# Mutating a minibinder against flagellar protein FlgN

The target is flagellar protein FlgN from Anaerotignum sp. MB30-C6.

Target sequence: MAKEQKTSECIESFLNLLNNVESLHQCYQSEISRQDKLTQDYLHKLELGEVAPREKVKFTNALKRSRQDRRYYKDRLEEIQPLYEFWQNNRKVIGILQNTLGAVRKQEKYHECRVYKPRVLVQEN

Starting binder: SEAEEALEELRNALDSGGGELSKQFKKIAEMLTRWYESGEISEEEYIRKLRAVLKVFQILKEILQ

Predicted complex (target, then binder):
Amino acid sequence: MAKEQKTSECIESFLNLLNNVESLHQCYQSEISRQDKLTQDYLHKLELGEVAPREKVKFTNALKRSRQDRRYYKDRLEEIQPLYEFWQNNRKVIGILQNTLGAVRKQEKYHECRVYKPRVLVQEN
Amino acid sequence: SEAEEALEELRNALDSGGGELSKQFKKIAEMLTRWYESGEISEEEYIRKLRAVLKVFQILKEILQ
């Protein structure tokens, strides 16, 4: 159809943005949890003496990398947390937009059926 | 550029508005800009999303005021 953004397409795009924030939040939390479990696995292995002397450098580097990765995801989570919490705690606003989307779609469909196709200008196909 | 115009238009609307809604929409604009600068979205998509955010802000401002 036309390439210009309809009002309905604007509302849809915005709601998709909110889903992206939710997806990122879940992704960061999951990765933090994974890194916490990995850290516990490394610490358990060290406590039980299961790290051979020739493996100590690789082990230490792996543990360091895991803690650095965890810090990265934690920082990313903290950066988006206020936005995530605001939208999660304001579902009424989302509901208003969803209702508005429905009403706008109905109006746009009505206008398309009445005036969309020129009857005079174009008979190319 | 068209991207700079879209961002400026959004920023002007958000600055003239007040309160928590405007503040949250500024955070959305910052997030979109980071996505564009990192290459996660194209310039065309960035412009479209900036304009969508502006439109939604205007609608919500009217409904909630």

Every structure and binding effect described here is predicted by computation, not measured.

## R48N/V56I/I63H

Problem: With the starting binder as the template, what does R48N/V56I/I63H in helix 3 do?

Solution: It is predicted to weaken binding. Arg48 lies against target Gln5 and makes a backbone hydrogen bond with it, whereas the shorter Asn48 only grazes that region. Ile56 and His63 keep their predecessors' partners. The lost bond is a plausible cause, though the mutations are not separated.

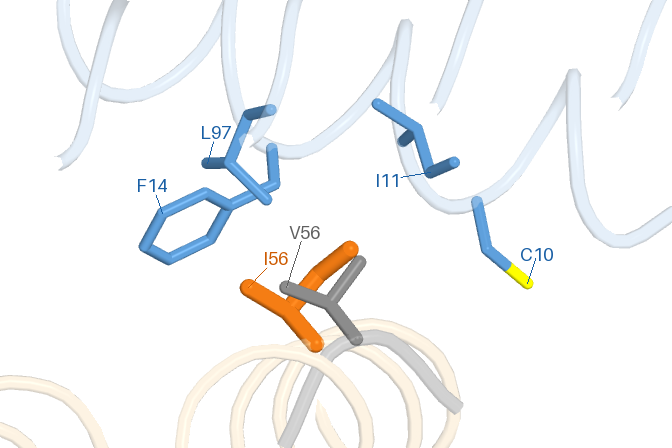
V56I beside target Cys10, Ile11, Phe14 and Leu97, with the old side chain gray, the new one orange and target residues blue. The close-ups each come from a single predicted structure, whose polar contacts are dashed; the text counts only contacts that most of the models share.

## K55F

Problem: How does K55F, in helix 3, compare with the template?

Solution: It scores far below. Lys55 rests against target Thr7 and Cys10, but with Phe55 no reliable binding arrangement emerges. Lysine offers a flexible hydrocarbon stem with a tip that can stay in water, and a rigid ring may fit this spot poorly.

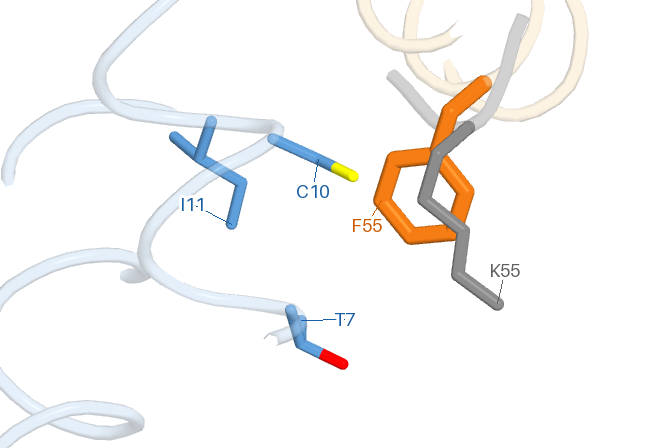
K55F with target Thr7, Cys10 and Ile11.

## I28F

Problem: What happens when I28F puts an aromatic ring in helix 2?

Solution: Predicted binding is about the same, and the template stays. Phe28 keeps the contacts of Ile28 with target Phe14 and Leu83 and adds Leu18 and Phe86, while binder Glu20 loses Phe86. This hydrophobic patch seems to accept a larger side chain without rewarding it.

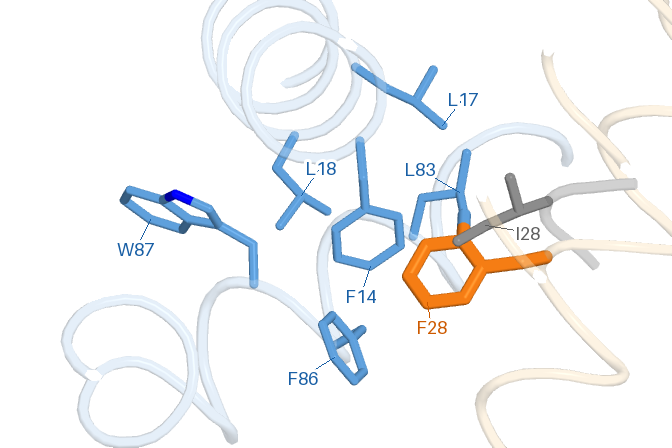
I28F among target Phe14, Leu17, Leu18, Leu83, Phe86 and Trp87.

## I41T

Problem: Does I41T, in the loop before helix 3, matter?

Solution: The prediction is essentially unchanged, so Ile41 remains. Neither isoleucine nor the more polar threonine makes lasting contact with the target, which probably explains the indifference.

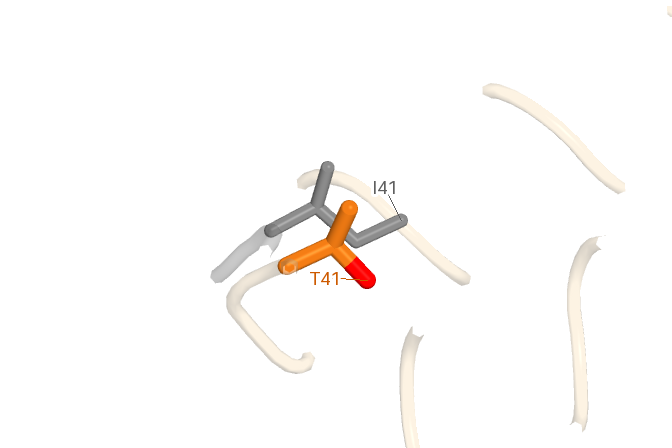
I41T, with no target residue near enough to draw.

## L32A/A52G/L60R

Problem: How does L32A/A52G/L60R, spanning helices 2 and 3, fare?

Solution: It comes out far behind in the prediction, with no dependable docking. In the template, Leu32 brushes target Leu17, Ala52 meets Cys10, and Leu60 covers Val93 and Leu97. Arginine would bring charge to a hydrophobic patch, glycine tends to destabilize helices, and alanine removes bulk. Any of these could contribute.

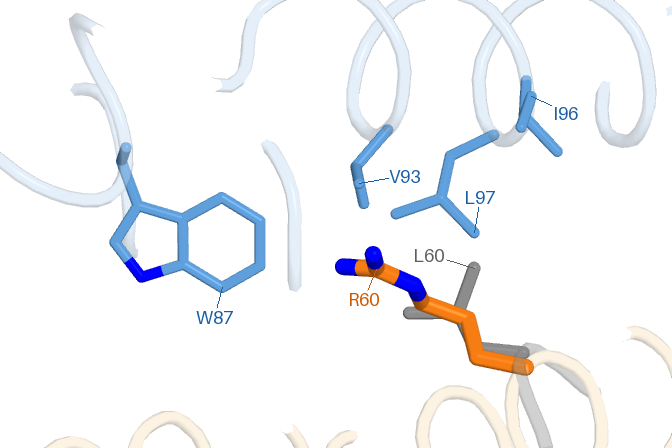
L60R laid onto the template's pose, near target Trp87, Val93, Ile96 and Leu97.

## E20R/F25Y/K27M

Problem: What is the effect of E20R/F25Y/K27M in helix 2?

Solution: The candidate is computed to be highly unfavorable, and its placement becomes uncertain. Template residues Glu20 and Phe25 contact target Phe86 and Phe14, respectively, while Lys27 skims Pro82. Burying a tyrosine hydroxyl could be costly, but the charge changes at 20 and 27 may matter too.

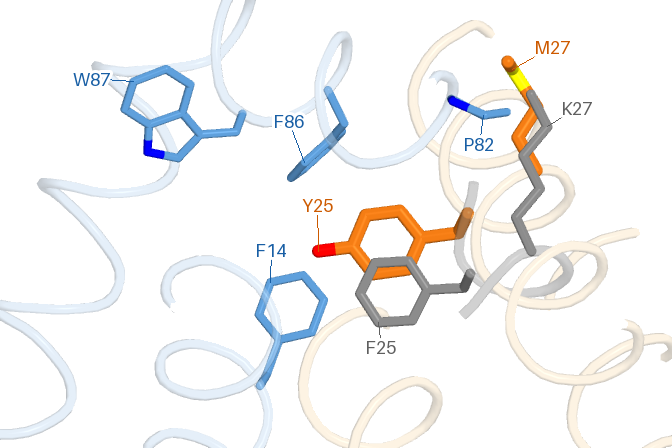
F25Y and K27M with target Phe14, Pro82, Phe86 and Trp87.

## Q24N/I28V/V56I

Problem: Q24N/I28V/V56I swaps each residue for a close relative. What follows?

Solution: Binding is predicted to weaken sharply, and no convincing complex forms. Shortening Gln24 and Ile28 may pull helix 2 away from target Phe86, Phe14 and Leu83, while Ile56 adds bulk where valine meets Ile11, Phe14 and Leu97. The individual effects are unknown.

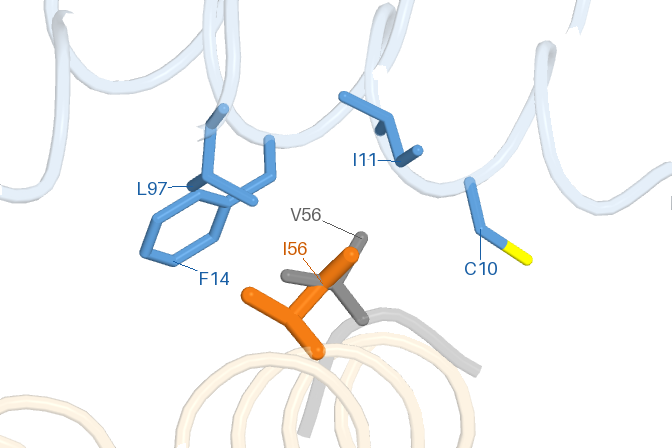
V56I near target Cys10, Ile11, Phe14 and Leu97.

## K27R/W35F/I59Y

Problem: Where does K27R/W35F/I59Y stand against the template?

Solution: It scores far lower, with its position on the target unresolved. Lys27 is peripheral, but Trp35 covers target Leu17 and Leu24, and Ile59 meets Ile11. A smaller ring at 35 might leave a gap, and tyrosine at 59 might crowd its neighbors.

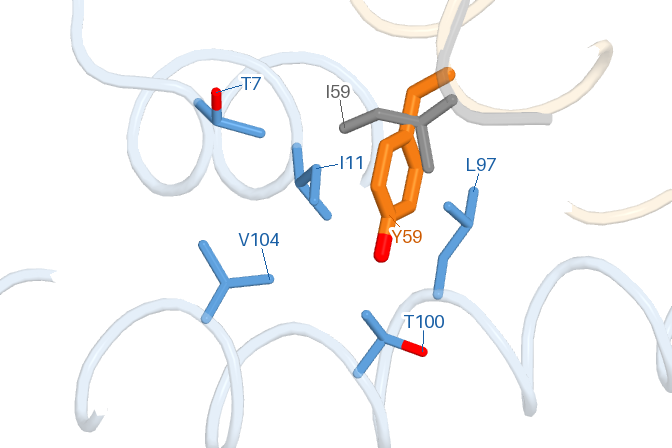
I59Y with target Thr7, Ile11, Leu97, Thr100 and Val104.

## F25M/A52I/V56I

Problem: What comes of the hydrophobic exchanges F25M/A52I/V56I?

Solution: They come out behind in the prediction. Met25 and Ile56 keep the old partners, but Ile52 contacts target Phe14 where alanine contacted Cys10. The binder shifts, gaining contacts with target Leu83 and Thr100 while Glu20, Trp35 and Arg48 lose theirs with target Phe86, Leu17 and Gln5. Added bulk in helix 3 may be displacing it.

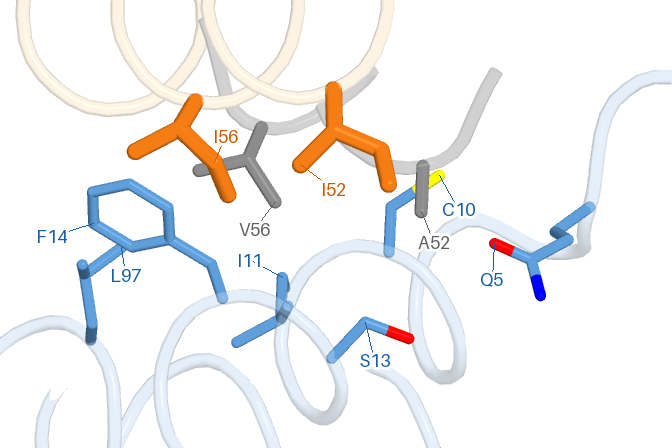
V56I and A52I beside target Gln5, Cys10, Ile11, Ser13, Phe14 and Leu97.

## Q24I

Problem: What does Q24I do in helix 2?

Solution: It is predicted to strengthen binding and becomes the template. Both residues lie against target Phe86, but isoleucine's nonpolar surface probably suits the ring better. Binder Met31 also gains contact with target Leu83.

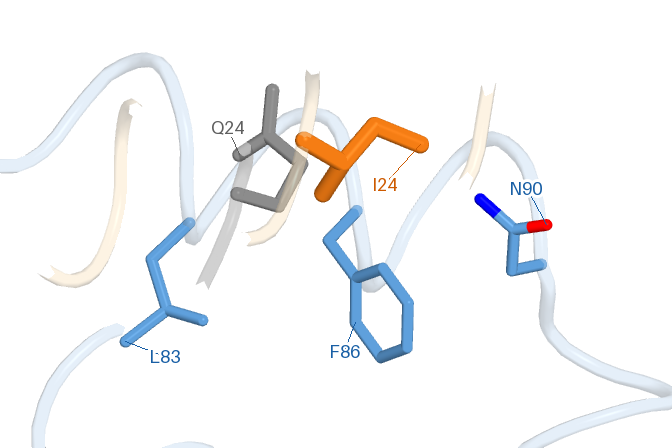
Q24I with target Leu83, Phe86 and Asn90.

## E40D/E44D/L64R

Problem: How does E40D/E44D/L64R, in the loop and helix 3, affect the Ile24 template?

Solution: It is computed to be strongly unfavorable. Positions 40 and 44 have no persistent target contact before or after. Arg64 loses leucine's light touch on target Val93 and Ile96, and binder Val56 loses Ile11. These small contact changes do not explain so large a drop.

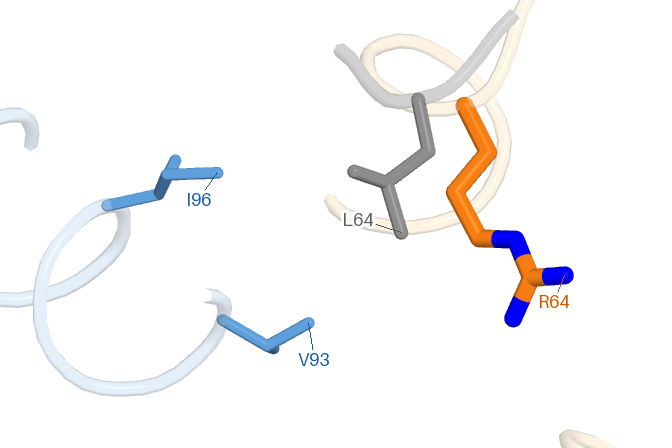
L64R near target Val93 and Ile96.

## F25L

Problem: What is the result of F25L, next to binder Ile24?

Solution: The candidate scores far below the template. Leu25 still reaches target Phe14, though binder Val56 loses target Ile11. The smaller side chain may fill the space less well in this setting, but the contacts give little explanation.

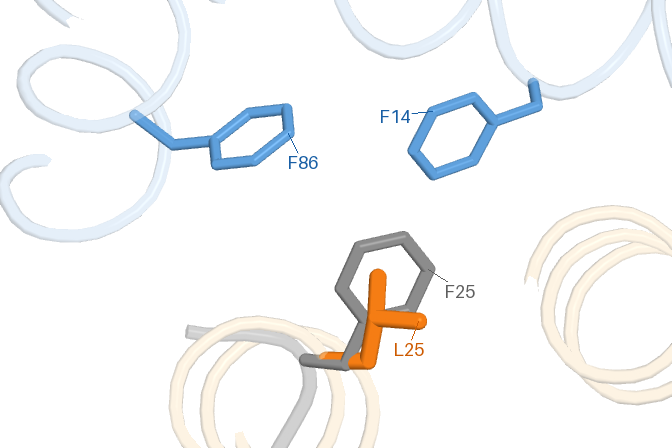
F25L with target Phe14 and Phe86.

## I24Q/F25L/I63K

Problem: How do the mutations I24Q/F25L/I63K perform together?

Solution: They come out ahead in the prediction, and all enter the template. Gln24 trades contact with target Phe86 for a hydrogen bond to Asn90. Binder Leu21, Leu25 and Ile28 now meet Phe86, with Leu25 retaining Phe14. Lys63 keeps target Ile96 and adds Thr100, and binder Lys49 hydrogen-bonds to Ser13. Binder Met31 and Val56 lose target Leu17 and Ile11, respectively.

Since F25L alone scores so poorly, its effect evidently depends on position 24, position 63 or both.

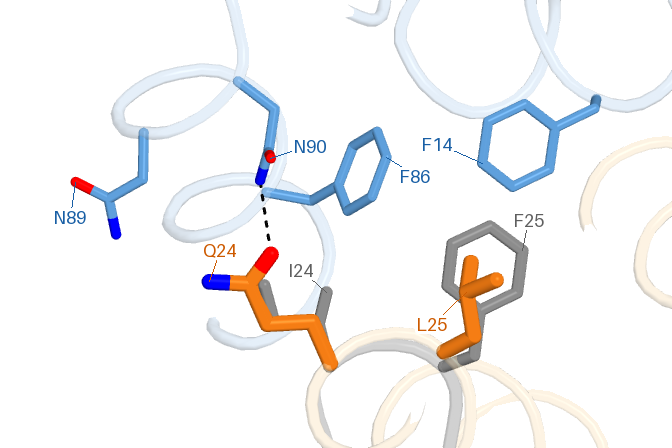
I24Q and F25L beside target Phe14, Phe86, Asn89 and Asn90.

## Q24E/E40R/R51K

Problem: What does Q24E/E40R/R51K do to this template?

Solution: The candidate is computed to be favorable and takes over as the template. In the loop, Glu40 sits near the like-charged target Glu79, whereas Arg40 forms a salt bridge with it. Glu24 preserves the bond to target Asn90, and Lys51 remains peripheral. Binder Trp35 and Arg48 gain backbone hydrogen bonds with target Glu79 and Gln5, and Met31 replaces Lys27 against target Pro82. Turning repulsion into attraction is the likeliest benefit, although it is not tested alone.

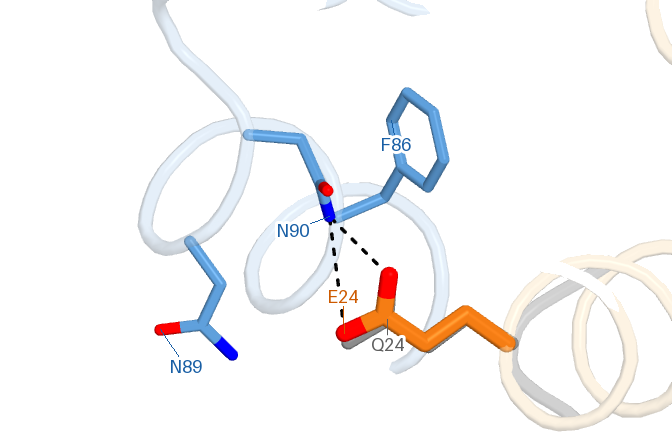
Q24E with target Phe86, Asn89 and Asn90.

## R40N/K51S/V56A

Problem: What happens with the smaller side chains of R40N/K51S/V56A?

Solution: Predicted binding weakens greatly. Neutral Asn40 cannot keep the salt bridge with target Glu79. Ser51 stays marginal, and Ala56 still meets target Phe14 and Leu97 with less bulk. Binder Ala52 and Ile59 gain contacts, but Trp35, Arg48 and Lys49 lose backbone hydrogen bonds with the target. Lost polar anchors and looser packing may both contribute.

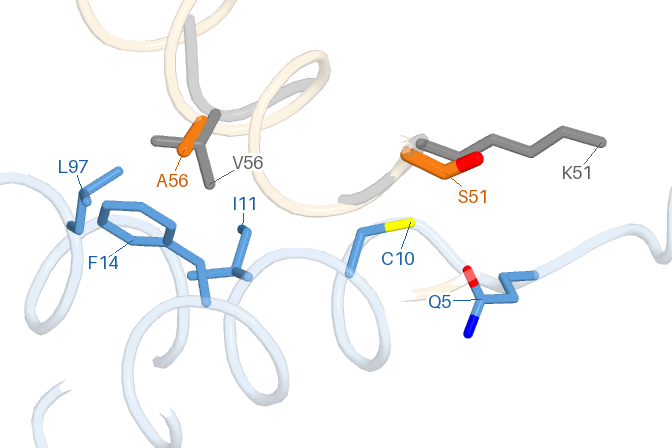
V56A and K51S near target Gln5, Cys10, Ile11, Phe14 and Leu97.

## E2T/R40N/A52F

Problem: How does E2T/R40N/A52F compare with the template?

Solution: It scores below. In helix 1, Thr2 loses glutamate's hydrogen bond to the backbone of target Ala2, and Asn40 again gives up the salt bridge. Phe52 extends beyond target Cys10 to Ser13, Phe14 and Leu17, but binder Arg48 and Lys49 lose their bonds with target Gln5 and Ser13. The wider coverage apparently fails to repay these losses.

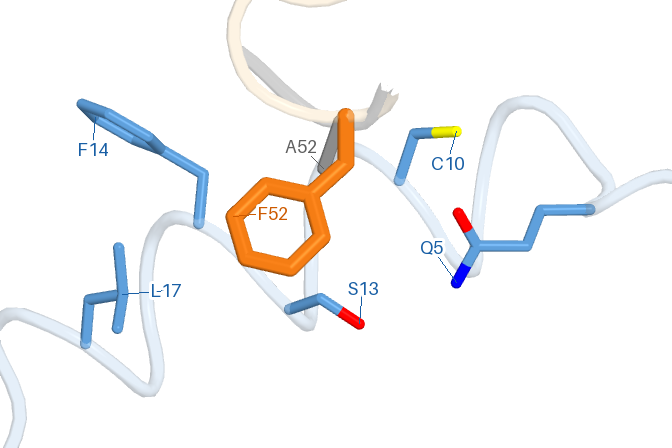
A52F among target Gln5, Cys10, Ser13, Phe14 and Leu17.

## E24P/L25Q/K51Q

Problem: What does E24P/L25Q/K51Q do to the interface?

Solution: It is predicted to weaken binding. Pro24 touches target Phe86 but loses the Asn90 bond, and proline can strain a helix. Polar Gln25 gives up target Phe14 and Phe86, which binder Phe57 now contacts. Gln51 gains a hydrogen bond to target Gln5, while binder Arg40 nears the like-charged target Arg76. Disruption of helix 2 plausibly outweighs the gains.

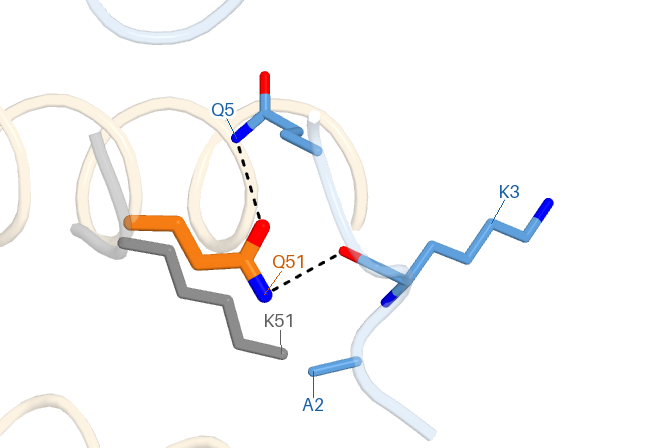
K51Q with target Ala2, Lys3 and Gln5.

## The resulting binder

The best design comes from the Q24E/E40R/R51K candidate and differs from the start by Q24E/F25L/E40R/R51K/I63K. It scores far above the starting binder, and its interface is predicted with confidence.

Final binder: SEAEEALEELRNALDSGGGELSKELKKIAEMLTRWYESGRISEEEYIRKLKAVLKVFQILKEKLQ

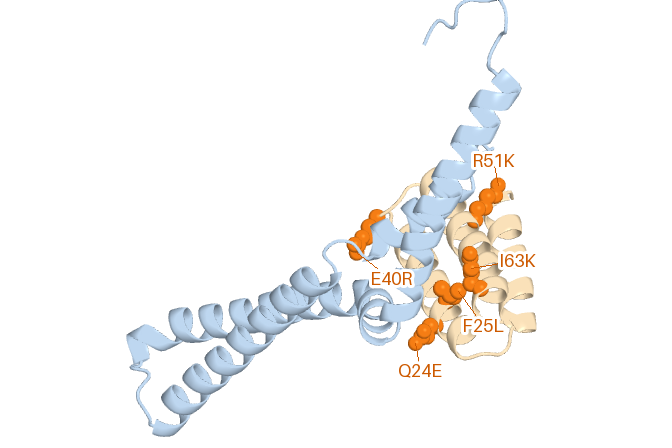
The final complex, with the target pale blue, the binder pale orange and side chains that differ from the start as orange spheres.

## What FlgN wants from a binder

The predictions favor a hydrophobic face built from helices 2 and 3. Binder Leu21, Leu25, Ile28, Met31 and Trp35 cover target Phe14, Leu17, Pro82, Leu83 and Phe86. Binder Val53, Val56, Ile59 and Leu60 cover target Ile11, Phe14, Val93 and Leu97, with a small Ala52 against Cys10. Position 28 tolerates phenylalanine in the starting design, while the choice at 25 depends on the other residues present.

Around this face, the predictions favor a positive residue at binder position 40 for target Glu79, a hydrogen-bonding residue at 24 for Asn90 when paired with Leu25 and Lys63, and long side chains at 48 and 49 for Gln5 and Ser13. Lysines at 55 and 63 suit the edges, beside target Thr7 and Thr100.

The clearest changes to avoid are phenylalanine at 55 and F25L alone beside Ile24. Candidates that resize 52 or 56, remove Arg40, or put polar groups at 25 or 60 also fall behind in the prediction, though always with other mutations present. Extra contacts alone do not ensure better predicted binding.